Student: This site is mostly loop and crowded with both kinds of charge. How does an antibody grip it when a side chain that attracts one residue may repel the next? The target is a RanBP2-type domain-containing protein from the Fusarium incarnatum-equiseti species complex.

Target sequence: MAIQDPKDRPDHTQWLCTNIGCHRVNNVKSKYCSKCRRKRCVKAKAMNYKGERLGELTKVDDGVEVWEYKDEELSSTHI

Starting antibody Fv: VH: EVQLVESGGGLVQPGGSLRLSCATSGFTFTNAWMSWVRQAPGKGLVWIGEVKPGSDTINYTPSLKDQFTISRDNAKNTLYLQMNSLRAEDTAVYYCTRDESKYVFGTIVVMVYWGQGTLVTVSS VL: DIQMTQSPSSLSASVGDRVTITCRASQDIRKRVNWYQQKPGKAPKLLIYYANRLQSGVPSRFSGSGSGTDFTFTISSLQPEDIATYYCQQNFIPPETFGQGTKLEIK

Modelled complex:
């Protein structure tokens, strides 16, 4: 997992609300969950258009979101 | 065994409309990512759009969005493509596709299952 | 939209030759490229997904590589049954797009 600017992740188009009893998938441009109405917070999952998980919101510092994304190269199996 | 059978193709005049069907079996239809892809004679593959499992969210190729509508009927395990204002350039074989989950870096989905296609000919 | 540009548009090779087809994405798509084979009159068949993963039931002479914008598809030893058109496809962001195809002939 590595911190990246979301502007460099055009595939990050959705997020999963991880509040208990929610689990709504939301447009990345929406800062509030459309189901539970809570503001996007730590542990929200970054997702692409297929709902595949890309990473997660790890910190919110004075309104500034810090997203960490999976490192695909480290997940590769080499012969 | 997964089966996808397209039907509803045929000859239609320019400006006409046609609805294609994709009858499915051998999997849980409501859990599947489904897509339509077309191929004009002697030409390449063009993605039309997709329907997400468990929602009404549909993504389209932008230039086709006003002309084509994808829908699903979960009770009949059938995917549909409504085509309107058809033109000669819409002449193609139309394929129905289903994604398969792959385990790579987490779970991803990839178009694996394809029907044999149905031919739509738009000609005066 | 992401353009996928295949090269060459067509090629002819002998049985046993190593065949290489390339695909360039108009922007970074990481490893989200898939390769399809289409024989005349048939639907496309998935060979390679996620840049370098072999689909189940596909012979090991087929392989893929690359990340970012430049991707390569290889047939290590061409067989007569490999006559087909080959397509790369990206599924990084919608609309999903295909390369224009590479028509492969024997001889």

Tutor: By placing charges precisely and fitting nonpolar surface between them. The structures and binding effects we discuss are model predictions, and experiments might disagree. Numbering is sequential along each chain.

Initially, target Lys50 forms salt bridges with heavy Glu50, heavy Asp99 and light Glu96, next to target Tyr49. Heavy CDR3 reaches the target's Lys70–Glu72 stretch, while light CDR3 covers target Pro10 and Asp11.

Student: Briefly, what do heavy Glu50→Asp/light Arg32→Asn/light Pro94→Ser do to binding?

Tutor: They impair it greatly, by prediction. Heavy Glu50, in CDR2, paired with target Lys50, light Arg32 paired with target Glu52, and light Pro94 lay against target Tyr49. Shortening the acid and removing the positive charge could weaken those pairings, but the mutant cannot be placed reliably, so its contacts are unknown.

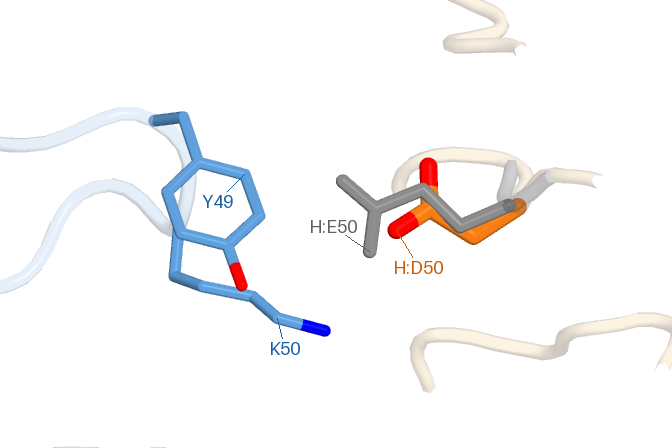
Heavy Glu50→Asp, overlaid on the earlier pose near target Tyr49 and Lys50, with the old side chain gray, the new one orange and target residues blue. Each close-up shows one of several predicted models, with close polar atoms joined by dashes; only those that persist from model to model count as bonds in the text.

Student: Is the binder improved by heavy Trp33→Lys/heavy Phe105→Ser?

Tutor: It appears not; predicted binding worsens. Heavy Trp33, in CDR1, rested against target Lys50, whereas lysine hydrogen-bonds to its backbone and brings a like charge nearby. Serine only grazes the target's Lys70 region, which the phenyl ring covered. Either loss of aromatic surface could matter.

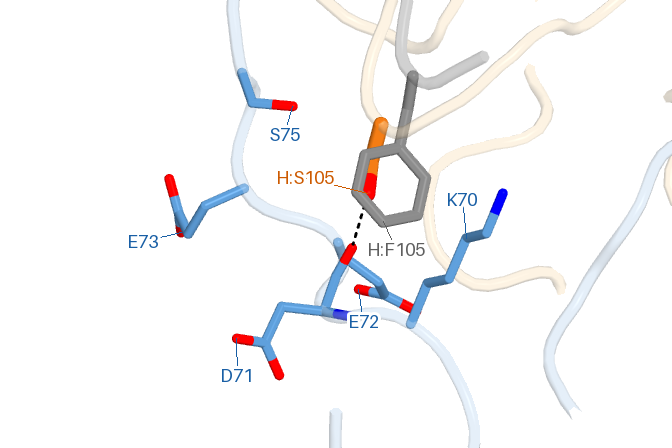
Heavy Phe105→Ser with target Lys70, Asp71, Glu72, Glu73 and Ser75.

Student: Which binds more tightly, the current lead or heavy Phe105→Tyr/heavy Thr107→Ala/light Phe92→Met?

Tutor: The lead, by a wide predicted margin. Tyrosine keeps target Lys70 and Glu72 but loses Asp71. Alanine, like threonine, hardly reaches target Glu52, and methionine still covers target Pro10 and Asp11. Light Lys31 even gains a salt bridge to target Glu73, so the contacts don't explain such a drop.

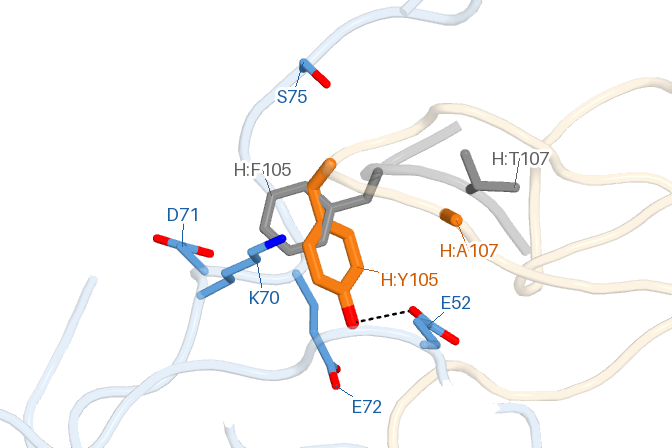
Heavy Phe105→Tyr/heavy Thr107→Ala with target Glu52, Lys70, Asp71 and Glu72.

Student: Would I regret ordering heavy Asn31→Asp/heavy Tyr103→Trp/heavy Phe105→Val?

Tutor: Not really; predicted binding is about unchanged. Heavy positions 31 and 103 make no lasting target contact before or after. Valine retains only target Lys70, suggesting that the ring is dispensable in this combination. We keep the starting design.

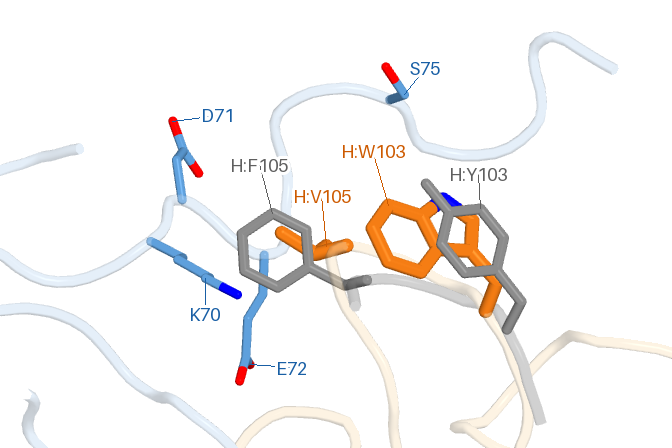
Heavy Phe105→Val/heavy Tyr103→Trp with target Lys70, Asp71, Glu72 and Ser75.

Student: In short, how do heavy Phe105→Trp/light Pro94→Asp affect binding?

Tutor: They are predicted to impair it. Tryptophan loses target Asp71 but hydrogen-bonds to target Glu72, which also gains a salt bridge from light Arg32. Aspartate still meets target Tyr49. Perhaps holding a charge against that ring, where nonpolar proline sat, costs more than the new bonds return.

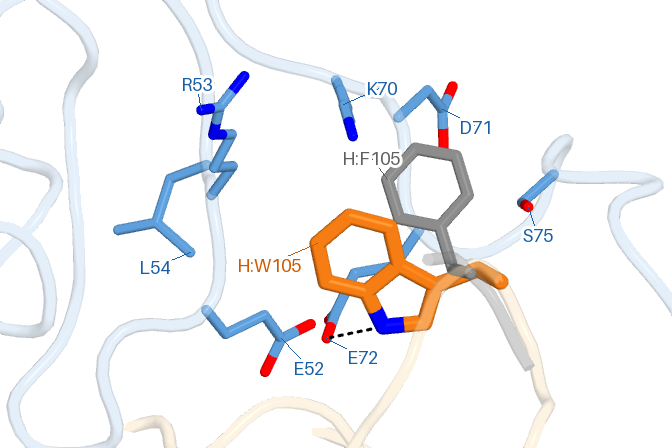
Heavy Phe105→Trp with target residues including Leu54, Lys70, Asp71 and Glu72.

Student: Do light Tyr50→Arg/light Phe92→Tyr/light Ile93→Asp improve the binder?

Tutor: It appears not; predicted binding is far worse, with no dependable placement. Light Tyr50, in CDR2, only brushed target Glu72, while light Phe92 and Ile93 covered the target's Pro10–Asp11 patch. Aspartate beside Asp11 could be repulsive, though nothing isolates it.

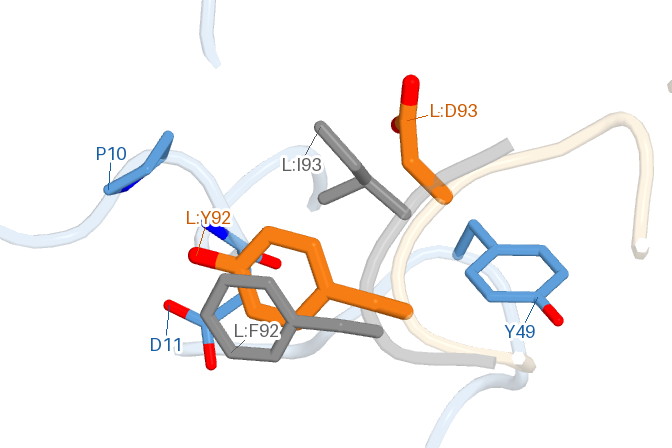
Light Phe92→Tyr/light Ile93→Asp with target Pro10, Asp11 and Tyr49.

Student: Compare heavy Val109→His/light Ile93→Leu with the current lead: which binds more tightly?

Tutor: The mutant, according to the predictions. Histidine, in heavy CDR3, keeps valine's contact with target Lys50 and its backbone hydrogen bond to target Glu52, and also lies against Glu52. Leucine, branching farther from the backbone than isoleucine, reaches target Pro10 as well as Asp11. Either closer fit may help, and both replacements enter the new lead.

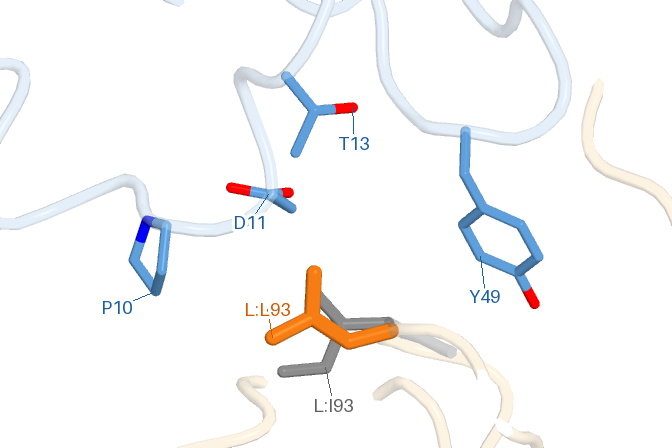
Light Ile93→Leu with target Pro10, Asp11, Thr13 and Tyr49.

Student: Is heavy Phe105→His/light Arg30→Leu/light Leu93→Arg an order I'd regret?

Tutor: Probably; predicted binding falls sharply, and the mutant's position is uncertain. In the lead, light Arg30 of CDR1 forms a salt bridge with target Glu72, which leucine cannot do. The other replacements put polar groups where nonpolar ones met target Asp71 and Glu72, and Pro10 and Asp11. Any could contribute.

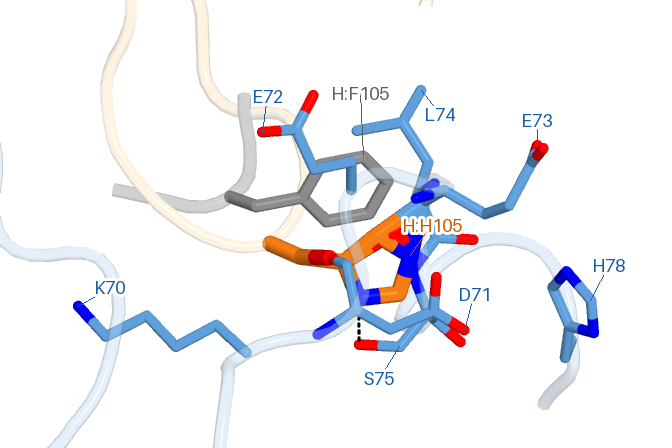
Heavy Phe105→His with target Lys70 through Ser75, and His78.

Student: Briefly, heavy Asp99→Trp/heavy Gly106→Lys and binding?

Tutor: The predictions say it is impaired. Tryptophan touches target Lys50 but cannot replace aspartate's salt bridge, and the bridge from heavy Glu50 goes too. Lysine contacts target Lys70, which glycine scarcely reached, but sits near positive target Arg9. Both replacements seem to worsen the charge match.

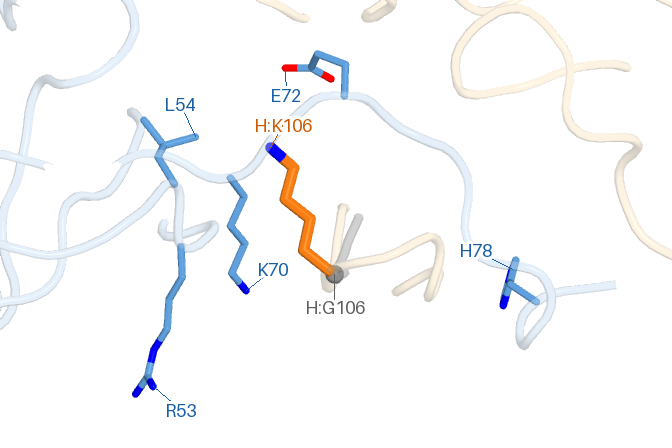
Heavy Gly106→Lys with target residues including Arg53, Leu54, Lys70 and Glu72.

Student: Is the lead improved by heavy Phe105→Tyr/light Glu96→Tyr?

Tutor: Apparently not; modelled binding weakens. Light Glu96, in CDR3, both hydrogen-bonded to target Tyr49 and paired with target Lys50. Tyrosine merely rests against Lys50, and light Asn91 loses its backbone bond to Tyr49. Heavy Tyr105 gives up target Asp71 and adds a backbone bond to target Lys70, which seemingly cannot compensate.

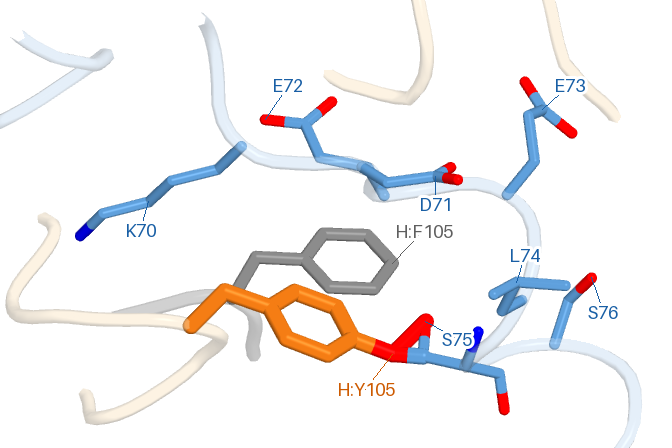
Heavy Phe105→Tyr with target Lys70 through Ser76.

Student: Which holds the target better, heavy His109→Arg/light Leu93→Trp or the current lead?

Tutor: The lead is predicted to, by far. Arginine might seem a natural partner for target Glu52, yet it loses histidine's contacts there and bonds to the backbone of target Lys50 instead. Tryptophan keeps target Pro10 and Asp11 and extends to Thr13. One or both may be too bulky.

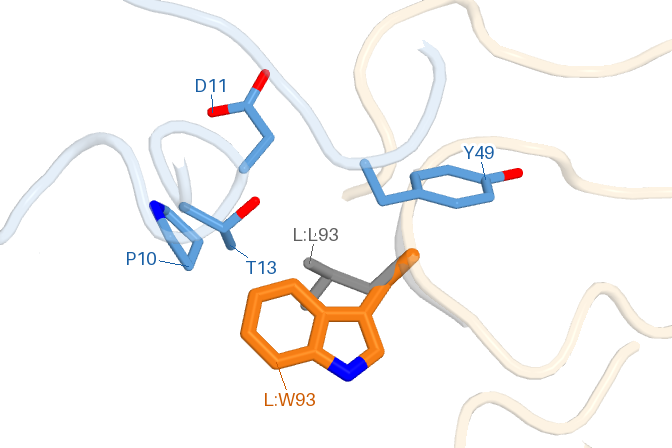
Light Leu93→Trp with target Pro10, Asp11, Thr13 and Tyr49.

Student: Would I be sorry to order heavy Glu50→Gln/light Arg32→Leu?

Tutor: Probably; expected binding is much weaker. Glutamine has glutamate's shape without its charge, and hardly meets target Tyr49 or Lys50. Leucine loses arginine's salt bridge to target Glu52. New hydrogen bonds from heavy His109 don't rescue it. These charges seem important, but the same positions changed together earlier, so we cannot separate them.

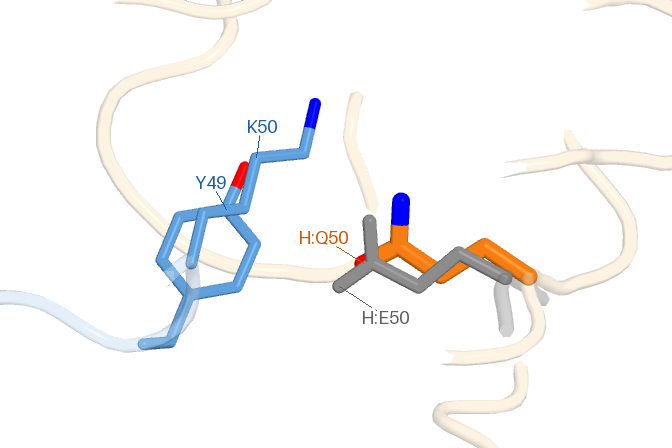
Heavy Glu50→Gln with target Tyr49 and Lys50.

Student: What do heavy Phe105→Ser/light Arg30→Ile do to binding?

Tutor: Impair it, severely in the predictions. Serine loses steady contact with the target. Isoleucine still touches target Arg9 and removes the like charge beside it, but forfeits the salt bridge to target Glu72. With both side chains off Glu72, relieving that repulsion is apparently too little.

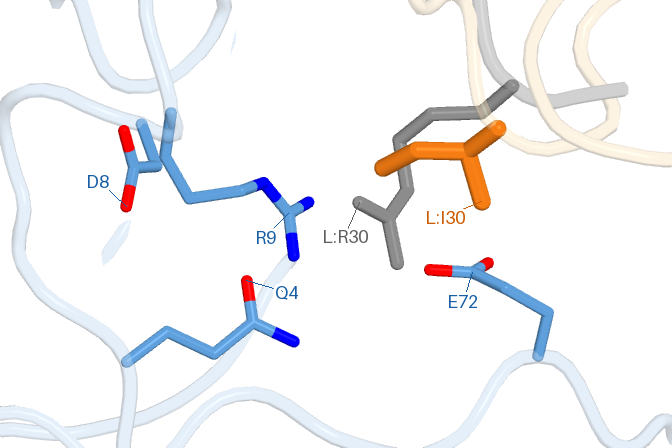
Light Arg30→Ile with target Gln4, Asp8, Arg9 and Glu72.

Student: Is the binder improved by heavy Phe105→Thr/light Asn91→Asp/light Glu96→Arg?

Tutor: It appears not; computed binding worsens greatly. Arginine puts a positive charge beside target Lys50, where glutamate paired with it, a plausible main cause. Light Asp91 also loses the backbone bond to target Tyr49, and threonine trades the ring's contacts for a backbone bond to target Lys70.

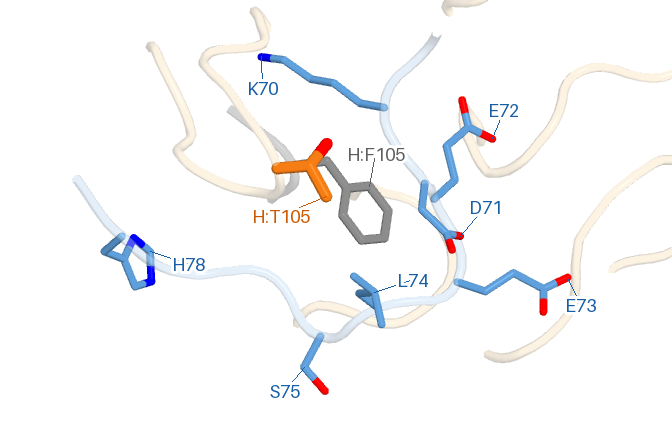
Heavy Phe105→Thr with target Lys70 through Ser75, and His78.

Student: Compare heavy Met111→Ile/light Lys31→Arg with the current lead: which binds more tightly?

Tutor: The mutant is predicted to. Light Lys31, in CDR1, only grazed target Glu72. Arginine, with its broad guanidinium group, bonds to that backbone and forms a salt bridge with target Glu73, which suits this acidic stretch. Heavy position 111 has no steady target contact either way, though it could act indirectly. Both replacements are carried forward.

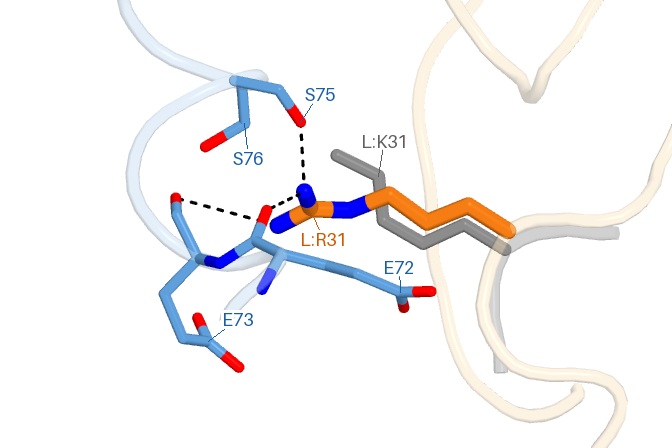
Light Lys31→Arg with target Glu72, Glu73, Ser75 and Ser76.

Student: Would I regret heavy Asn59→Ser/heavy Phe105→Gly/light Pro94→Ala?

Tutor: Not really; modelled binding stays about level. Heavy position 59 remains at the fringe of target Tyr49, and alanine preserves proline's contact with it. Glycine gives up the ring's contacts but makes a backbone bond to target Glu73, while heavy Trp33 gains one to the backbone of target Lys50. Gains may offset losses, and the lead stays.

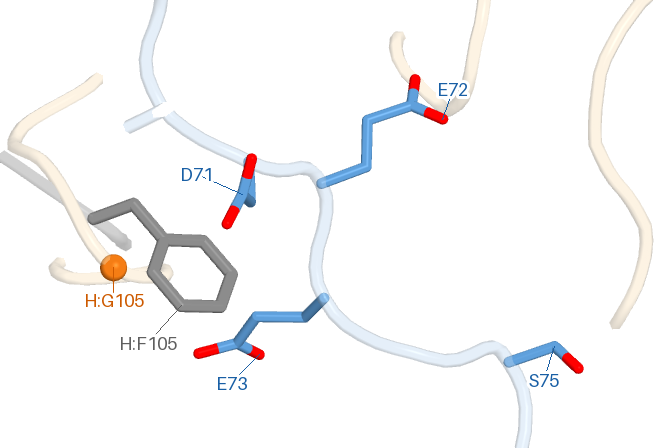
Heavy Phe105→Gly with target Asp71, Glu72, Glu73 and Ser75.

Student: Briefly, what about heavy Tyr103→Pro/light Phe92→Tyr/light Pro94→Met?

Tutor: They improve predicted binding, and all join the lead. Tyrosine keeps target Pro10 and Asp11 while its hydroxyl allows a hydrogen bond to Asp11, so it may not have caused the earlier drop with light Asp93. Methionine offers target Tyr49 a flexible nonpolar surface. Proline makes no steady contact but may reshape heavy CDR3, where Val104 now meets target Glu73 and Phe105 reaches target Leu54. Light Arg31 loses its Glu73 bridge, so that pairing seems dispensable. No single replacement can take the credit.

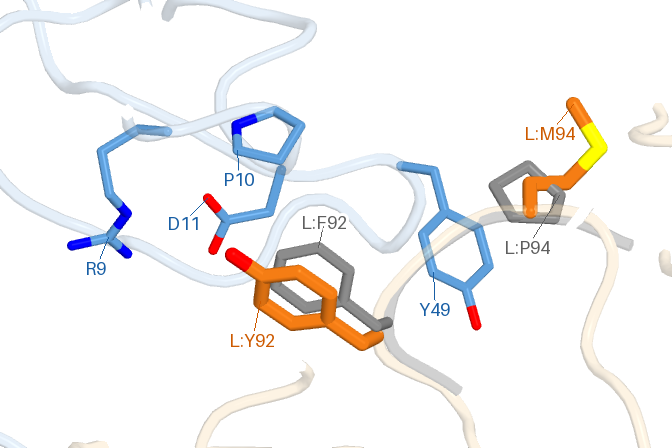
Light Phe92→Tyr/light Pro94→Met with target Arg9, Pro10, Asp11 and Tyr49.

Student: Is this lead improved by heavy Phe105→Val/light Arg31→Lys/light Met94→Pro?

Tutor: It appears not; predicted binding declines. Valine keeps only target Lys70, losing Leu54, Asp71, Glu72 and the backbone bonds. Lysine pairs with target Glu73 instead of lying against Glu72 and Leu74, and proline still meets target Tyr49. Light Arg32 and Tyr50 also let go of target Glu72. Valine was tolerated earlier, so the ring may matter more here, or the light replacements may be responsible.

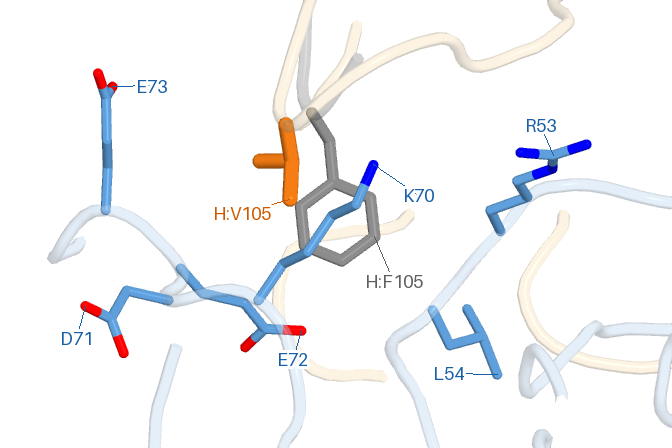
Heavy Phe105→Val with target Arg53, Leu54 and Lys70 through Glu73.

Student: Which design is best overall?

Tutor: The current lead, predicted to bind far better than the start, with a confidently modelled interface. It carries heavy Tyr103→Pro/Val109→His/Met111→Ile and light Lys31→Arg/Phe92→Tyr/Ile93→Leu/Pro94→Met.

Final sequence: VH: EVQLVESGGGLVQPGGSLRLSCATSGFTFTNAWMSWVRQAPGKGLVWIGEVKPGSDTINYTPSLKDQFTISRDNAKNTLYLQMNSLRAEDTAVYYCTRDESKPVFGTIHVIVYWGQGTLVTVSS VL: DIQMTQSPSSLSASVGDRVTITCRASQDIRRRVNWYQQKPGKAPKLLIYYANRLQSGVPSRFSGSGSGTDFTFTISSLQPEDIATYYCQQNYLMPETFGQGTKLEIK

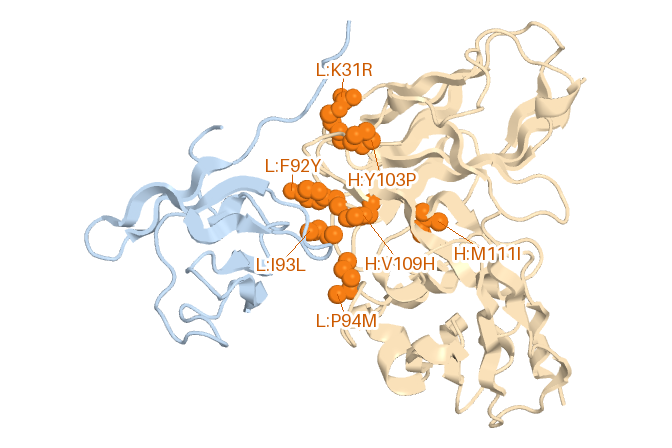
The whole final complex, with the target pale blue, the binder pale orange and side chains that differ from the start as orange spheres.

Student: So what does this target want?

Tutor: The predictions favor acids around target Lys50, at heavy 50, heavy 99 and light 96, with heavy Trp33 alongside. They favor positive charges and hydrogen-bond donors along target Glu72 and Glu73, supplied by light Arg30, Arg32, Tyr50 and Arg53, with light Arg31 against Glu72 and Leu74.

Shape fills the gaps: heavy His109 at target Glu52, light Tyr92 and Leu93 over target Pro10 and Asp11, and a nonpolar residue such as methionine at light 94 against target Tyr49. Heavy Phe105 spans target Leu54 and Lys70–Glu72; no mutant replacing it came out ahead, though some held level.

Avoid neutralizing or reversing the acids around target Lys50, swapping light Arg30 or Arg32 for uncharged residues, and putting charge or great bulk at light 93. Since the replacements came in groups, these preferences remain inferences.